Substitutions in a nanobody against a helix-turn-helix transcriptional regulator

The target is a helix-turn-helix transcriptional regulator from Thermodesulfobacteriota, possibly just one domain of it.

Target sequence: MKEPTNVQIIEQNGVPVFAVIPYDEYLQAFPSVEADDDTLIPHEVVSILVDQDCNLVKAWRLHLGLTQKDVASRAGISQAALSQMEKSDNLRTSTLEKLAAAMNLTVEQLTD

Starting nanobody, numbered sequentially along the chain: EVQLVESGGGLVQAGGSLRLSCVASGITSLSPHMAWYRQPPGNERDWVATIGGGSTRYADSVKGRFTVSRDNAKNTLYLQMNSLEPEDTATYYCWDPIKEIWGQGTLVTVSS

A model of the two together, with the target as the first chain:
Amino acid sequence: MKEPTNVQIIEQNGVPVFAVIPYDEYLQAFPSVEADDDTLIPHEVVSILVDQDCNLVKAWRLHLGLTQKDVASRAGISQAALSQMEKSDNLRTSTLEKLAAAMNLTVEQLTD
Amino acid sequence: EVQLVESGGGLVQAGGSLRLSCVASGITSLSPHMAWYRQPPGNERDWVATIGGGSTRYADSVKGRFTVSRDNAKNTLYLQMNSLEPEDTATYYCWDPIKEIWGQGTLVTVSS
Repeated sequence: MKEPTNVQIIEQNGVPVFAVIPYDEYLQAFPSVEADDDTLIPHEVVSILVDQDCNLVKAWRLHLGLTQKDVASRAGISQAALSQMEKSDNLRTSTLEKLAAAMNLTVEQLTD
Repeated sequence: EVQLVESGGGLVQAGGSLRLSCVASGITSLSPHMAWYRQPPGNERDWVATIGGGSTRYADSVKGRFTVSRDNAKNTLYLQMNSLEPEDTATYYCWDPIKEIWGQGTLVTVSS
């Protein structure tokens, strides 16, 4: 475990009011501040959604450069099932969990 | 019509390096998202690396040794392979996930 080592405390009347930490330690402490960590859906994935007029499952797969066969194998489903899921507007949470795991994503990254 | 042609494969000793190229010809340009796959002898094609919208991703087995890049002016995708191991022996394919086309492949053999 690693504690911040370069924290500066600014006091007013003997009371701490501000803390200053190195930016890289700030990012580790608040990883959601960085847009790529907190955004969930990168701009590149959104571009595919728009350009290909597809759902998030397909948009993520294309962004990651994966074939339907590869993702289906990782998810333990048939390629035909994945093809249908990529056309669906309404996927069950259990299905989203399998697909998220297969692509190293979170369920939140596969949902609107 | 778009064709993808890989080149740069060959025989190399373990610890060596190779640079693979994939040229898109016949029409316009590589898609914004491109990937490399490889097929070891007697096995299925496995994902290796993806470049998309300025980001890169790698399979764990090649991370730190392989680098994917592209030169849009030459309409060419590259895979720099360093510290090659006999387990890297495979036919390497470029994959355009948006157009859903494969190259014909280039054989890489790593001898011990």

All structures and binding effects here are computed rather than measured, so they may be mistaken.

Round 1. The first substitution is G54H in the binder's CDR2, where the glycine has no steady contact with the target. The complex with this variant is predicted to bind far less tightly than the starting design, which stays as the template. The variant cannot be placed reliably on the target, and with no lost contact to blame, the cause is unclear.

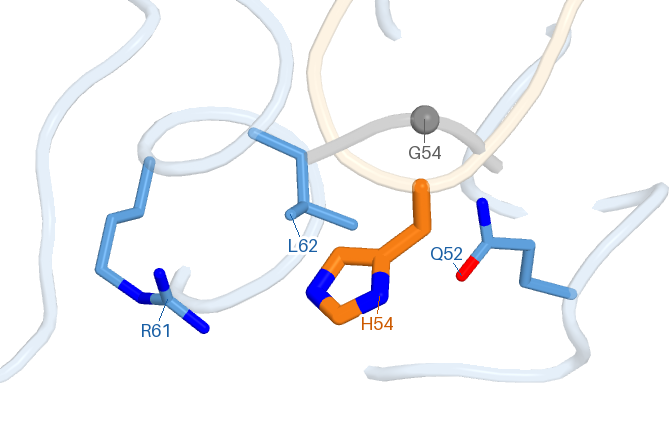
G54H near target Q52, R61 and L62, with the old side chain in gray, the new one in orange and target residues in blue. Only one of the repeated predictions is pictured each time, with dashes for its possible hydrogen bonds; only those that persist from model to model count as bonds in the text.

Round 2. H33L+W95Q changes CDR1 and CDR3 together. Binder H33 rests against target I48 and H63, and binder W95 against target T67. In silico, the pair should lower affinity sharply, so the template stays. No dependable binding geometry emerges. Both substitutions remove an aromatic ring from the interface, and either could be responsible.

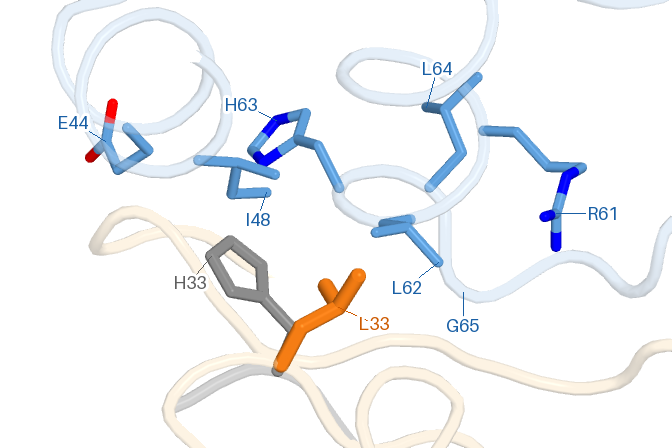
H33L, overlaid on the template's pose, with target E44, I48 and R61 through G65.

Round 3. R57E reverses a charge in CDR2, where the arginine hydrogen bonds to target H63 and lies against L64. The calculation suggests poorer binding, and R57 is kept. The variant's placement is uncertain, but a shorter, acidic side chain plausibly struggles both to reach the histidine and to cover the leucine.

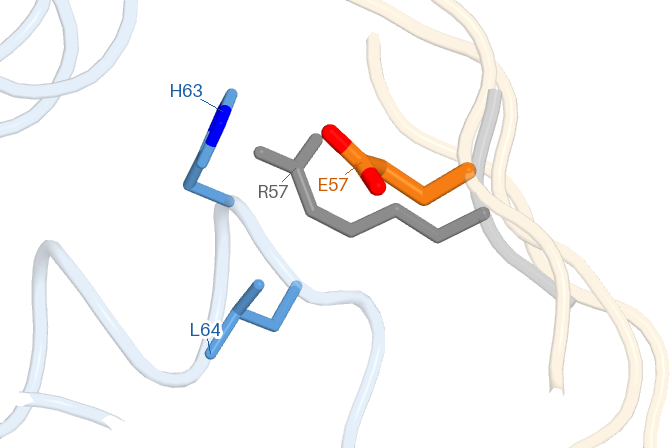
R57E with target H63 and L64.

Round 4. T50F puts an aromatic ring in CDR2, replacing a threonine that touches target L64 and hydrogen bonds to its backbone. This binder is predicted to hold the target much more loosely, and the template is unchanged. There is no trustworthy model of the complex. Phenylalanine has no hydroxyl to make that bond, and it is probably too big for a spot so near the target's main chain.

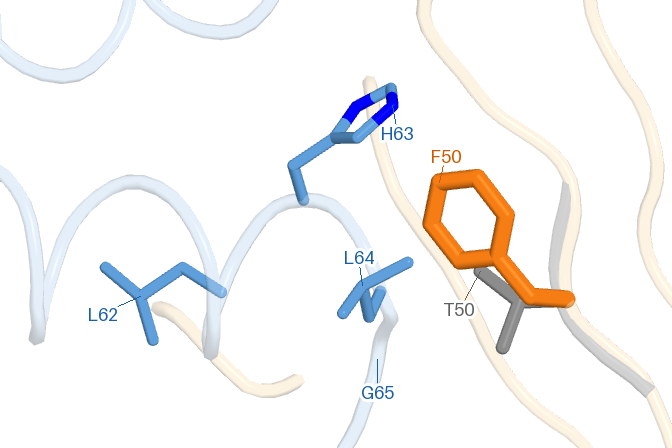
T50F, overlaid on the template's pose, with target L62 through G65.

Round 5. T50W replaces the same threonine, with its hydrogen bond and contact at target L64. With tryptophan, computed binding comes out far weaker than for the template, so T50 remains. Again the binder finds no convincing position. The indole can donate a hydrogen bond, but from a very different place than a threonine hydroxyl, and its bulk likely causes the same crowding as phenylalanine.

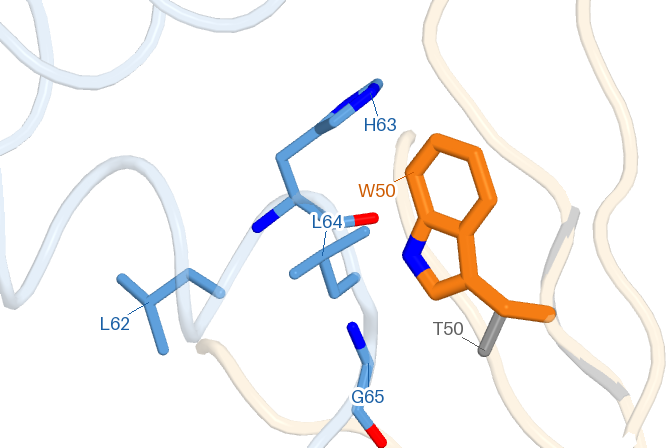
T50W, overlaid on the template's pose, with target L62 through G65.

Round 6. A35V enlarges a CDR1 alanine that sits against target G65. The A35V complex is predicted to be much weaker than the template's, and the substitution is dropped. Its geometry is unresolved. Since glycine has no side chain, the alanine is meeting the target's backbone directly, and there may be no room for valine's extra methyl groups.

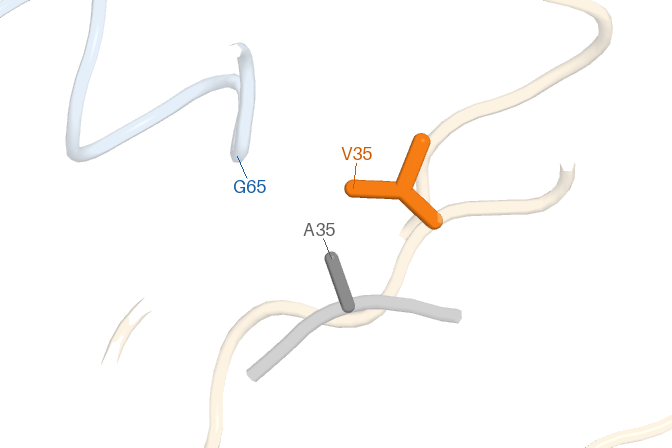
A35V with target G65.

Round 7. W95Q is now tested alone, replacing the CDR3 tryptophan that leans on target T67. In silico, it should cost a great deal of affinity, so W95 stays. No reliable arrangement is found, and a flexible amide is presumably a poor stand-in for a broad, rigid ring. This substitution would be enough to explain round 2, which leaves the effect of H33L unknown.

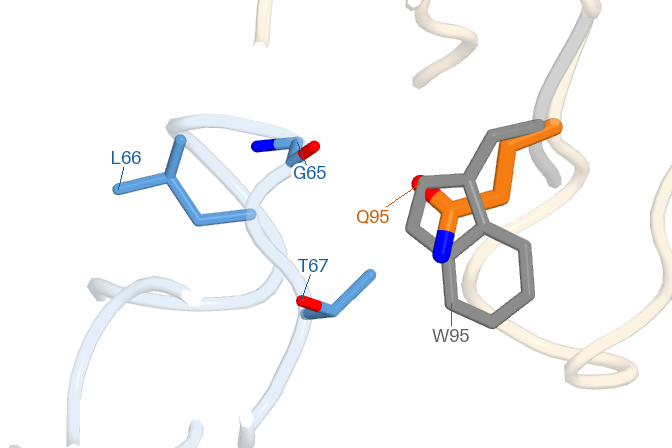
W95Q, overlaid on the template's pose, with target G65, L66 and T67.

Round 8. G52T+R57D makes two changes in CDR2. Binder G52 only grazes target H63, while R57 hydrogen bonds to H63 and contacts L64. The modelling suggests much poorer binding, and neither is adopted. The complex is too uncertain to read contacts from. Aspartate may share glutamate's difficulty at 57, and threonine may crowd or strain the loop, but the effects cannot be separated.

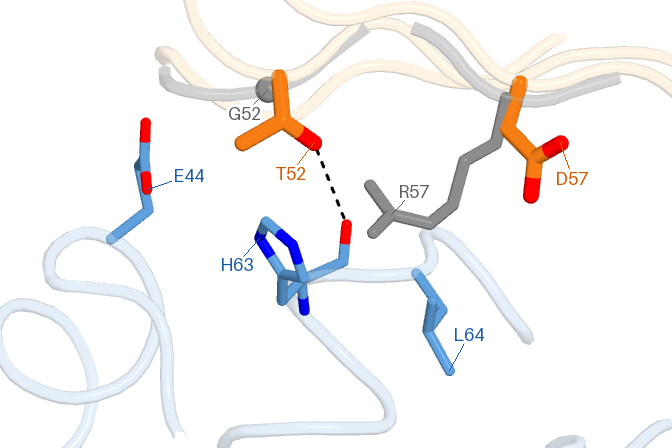
G52T+R57D with target E44, H63 and L64.

Round 9. H33N+T50V replaces the binder histidine that meets target I48 and H63, along with the threonine bonded to the backbone of target L64. This variant is expected to bind far more loosely, leaving the starting design as the template. It has no well-defined placement. Valine is about threonine's size but lacks the hydroxyl, so the result fits a need for that hydrogen bond. Asparagine's smaller surface at 33 could equally be the cause.

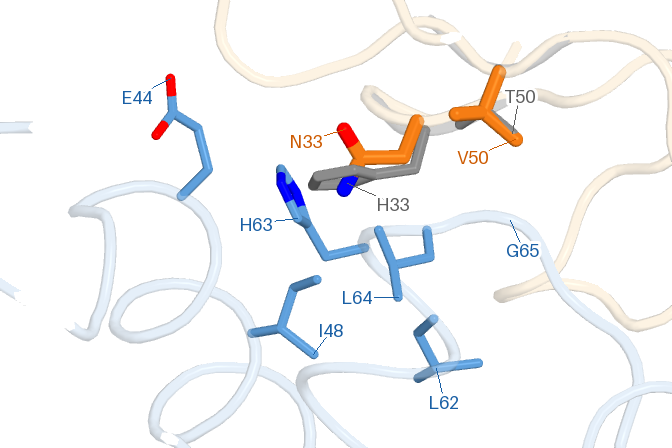
H33N+T50V, overlaid on the template's pose, with target E44, I48 and L62 through G65.

Round 10. G54H+I98F combines the round 1 substitution with one in CDR3. Binder G54 has no steady partner, and I98 just brushes target Q52 and L62. With the pair, predicted binding comes out stronger, and this becomes the template. F98 settles against target I48, Q52 and L62. H54 makes a backbone hydrogen bond with target E44, which binder H33 now touches as well. The phenyl ring probably fills out a largely hydrophobic helical patch that isoleucine could hardly reach. Since G54H alone fared badly, I98F makes the difference between those two variants. It is never tested alone, though, so whether H54 helps in its company is unknown.

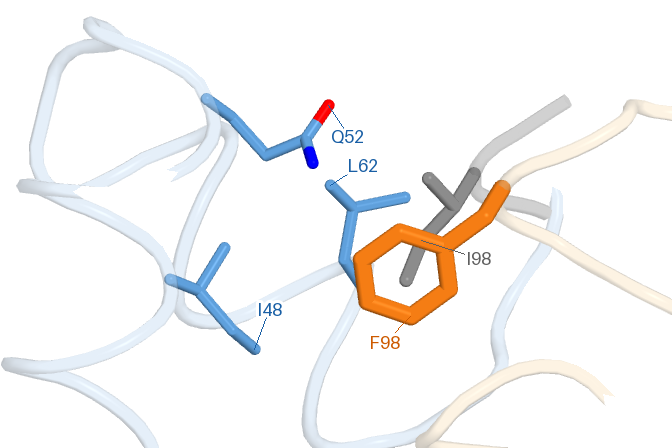
I98F with target I48, Q52 and L62.

Round 11. A35Q returns to the binder alanine facing target G65, this time with a longer, polar side chain. The variant is predicted to bind far less tightly than the template, so A35 stays. No credible docking results. Valine and glutamine differ in shape and polarity but both outsize alanine, which points to lack of space as the shared problem.

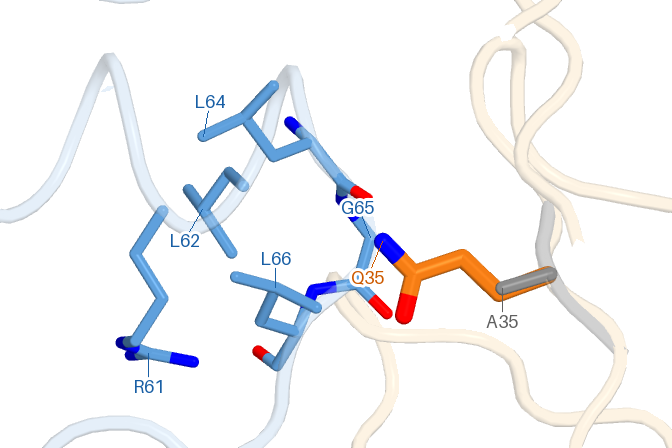
A35Q, overlaid on the template's pose, with target R61, L62, L64, G65 and L66.

Round 12. G53D changes a CDR2 glycine that makes only glancing contact with target E44. In silico, it should raise affinity, and it joins the template. D53 forms a backbone hydrogen bond with target E44, and binder T50 gains contact with target G65. The new carboxylate also lies near that of E44, which ought to be repulsive. Perhaps replacing glycine steadies the loop in a shape whose contacts outweigh that penalty.

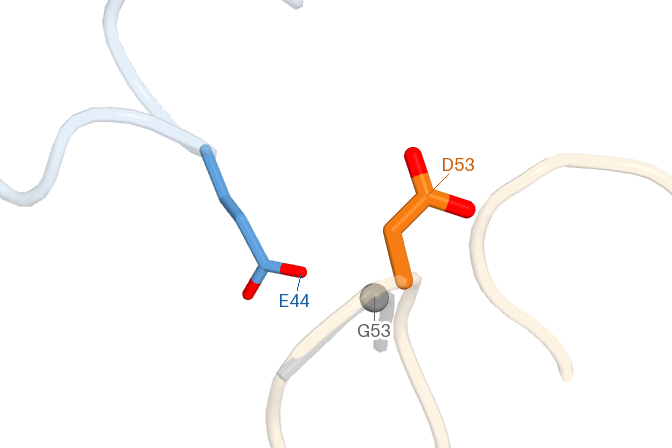
G53D with target E44.

Round 13. D53W replaces that aspartate, with its backbone hydrogen bond and its like-charge approach to target E44. The calculation suggests poorer binding, so D53 is retained. W53 only skims target E44, although binder H33 picks up a hydrogen bond to it. Removing the repulsion apparently does not make up for losing the backbone bond, and the large ring finds little to cover.

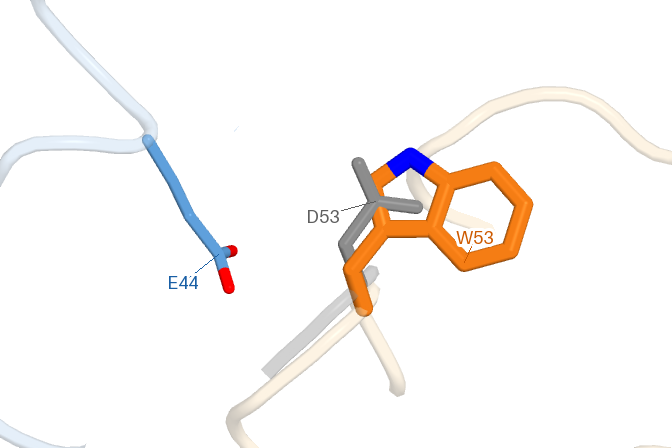
D53W with target E44.

Round 14. H33Y+P97L alters CDR1 and CDR3. In the template, binder H33 contacts target E44, I48 and H63 and hydrogen bonds to the H63 backbone, while P97 sits against target G65. This variant is predicted to bind much more loosely and is set aside. Its position on the target is undetermined. Tyrosine may be too long for the histidine's niche, or leucine may crowd G65 and loosen a loop that proline held rigid. Neither is tested separately.

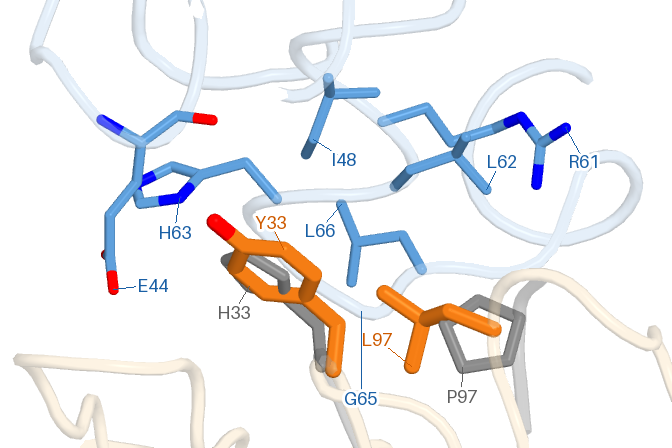
H33Y+P97L, overlaid on the template's pose, with target E44, I48, R61, L62, H63, G65 and L66.

Round 15. R57Y replaces the CDR2 arginine, which in the current template touches target L64 but no longer bonds to H63. With tyrosine, modelled binding comes out stronger, and the substitution is carried forward. Y57 hydrogen bonds to target H63 and lies against both H63 and L64. Binder H33 also trades its bond with the H63 backbone for one with the side chain. Tyrosine likely suits this spot because it offers a flat surface and a polar tip with good reach, a combination the acidic residues lack.

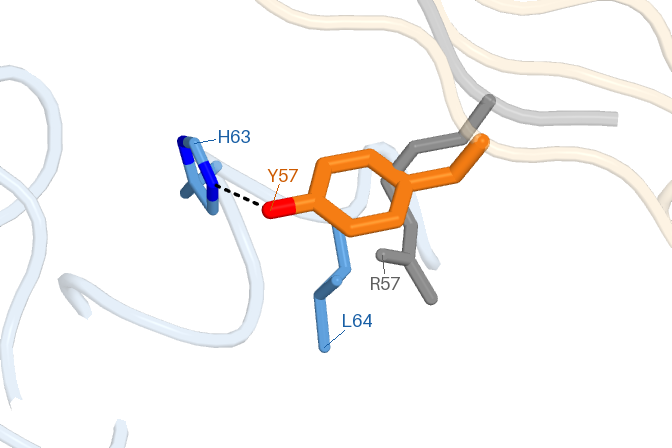
R57Y with target H63 and L64.

Round 16. T56I changes a CDR2 threonine that has no steady target contact. The complex is predicted to be about as tight as the template's, so T56 stays. I56 finds no lasting partner either, and the contact that binder H54 gains with target E44 brings no evident benefit. This side chain probably lies outside the interface.

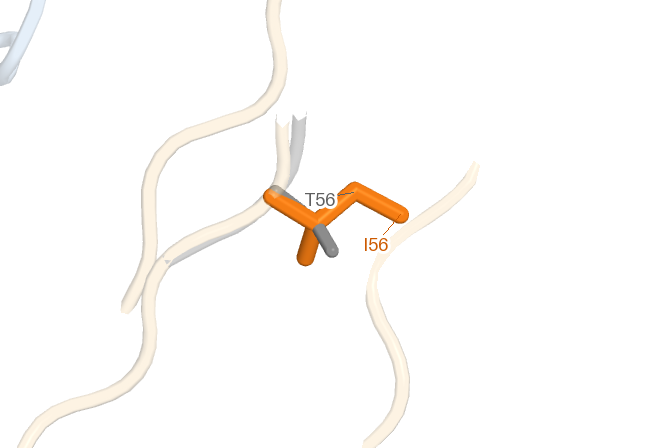
T56I, with no target residue close enough to be drawn.

The best design overall is the round 15 template, carrying G53D+G54H+R57Y+I98F. It is predicted to bind far better than the starting nanobody, and its interface is modelled with confidence.

Final sequence: EVQLVESGGGLVQAGGSLRLSCVASGITSLSPHMAWYRQPPGNERDWVATIGDHSTYYADSVKGRFTVSRDNAKNTLYLQMNSLEPEDTATYYCWDPFKEIWGQGTLVTVSS

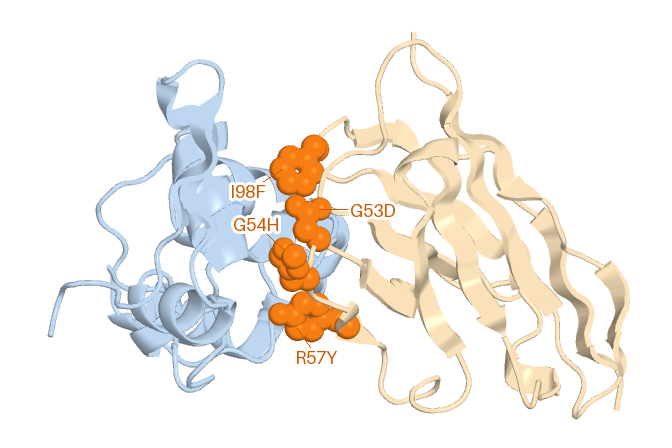
The whole final complex, with the target in pale blue, the binder in pale orange and the side chains that differ from the start as orange spheres.

For this target, the predictions favor a close fit around the loop from G65 to T67 and the helix end just before it. Binder A35 and P97 meet target G65, with 35 apparently needing to stay small. T50 supplies a compact hydroxyl for the backbone of target L64. Binder aromatics surround the rest of the loop, with W47 on target L66 and Y37, W95 and W102 on T67. Y37 also hydrogen bonds to target D70 and the T67 backbone, and the binder's own E44 forms a salt bridge with target K69. Of these aromatics, only W95 is tested by substitution.

On the neighboring helices, the predictions favor phenylalanine at binder 98 against target I48, Q52 and L62, and tyrosine at 57 against target H63 and L64. Histidine at 33 spans target E44, I48 and H63, though it is only ever replaced alongside another residue. Binder D53, H54 and S55 hydrogen bond with target E44, and position 56 seems to matter little. The changes to avoid, on these predictions, are added bulk at 35 or 50, glutamine in place of W95, an acidic residue at 57, tryptophan at 53, and H54 without F98.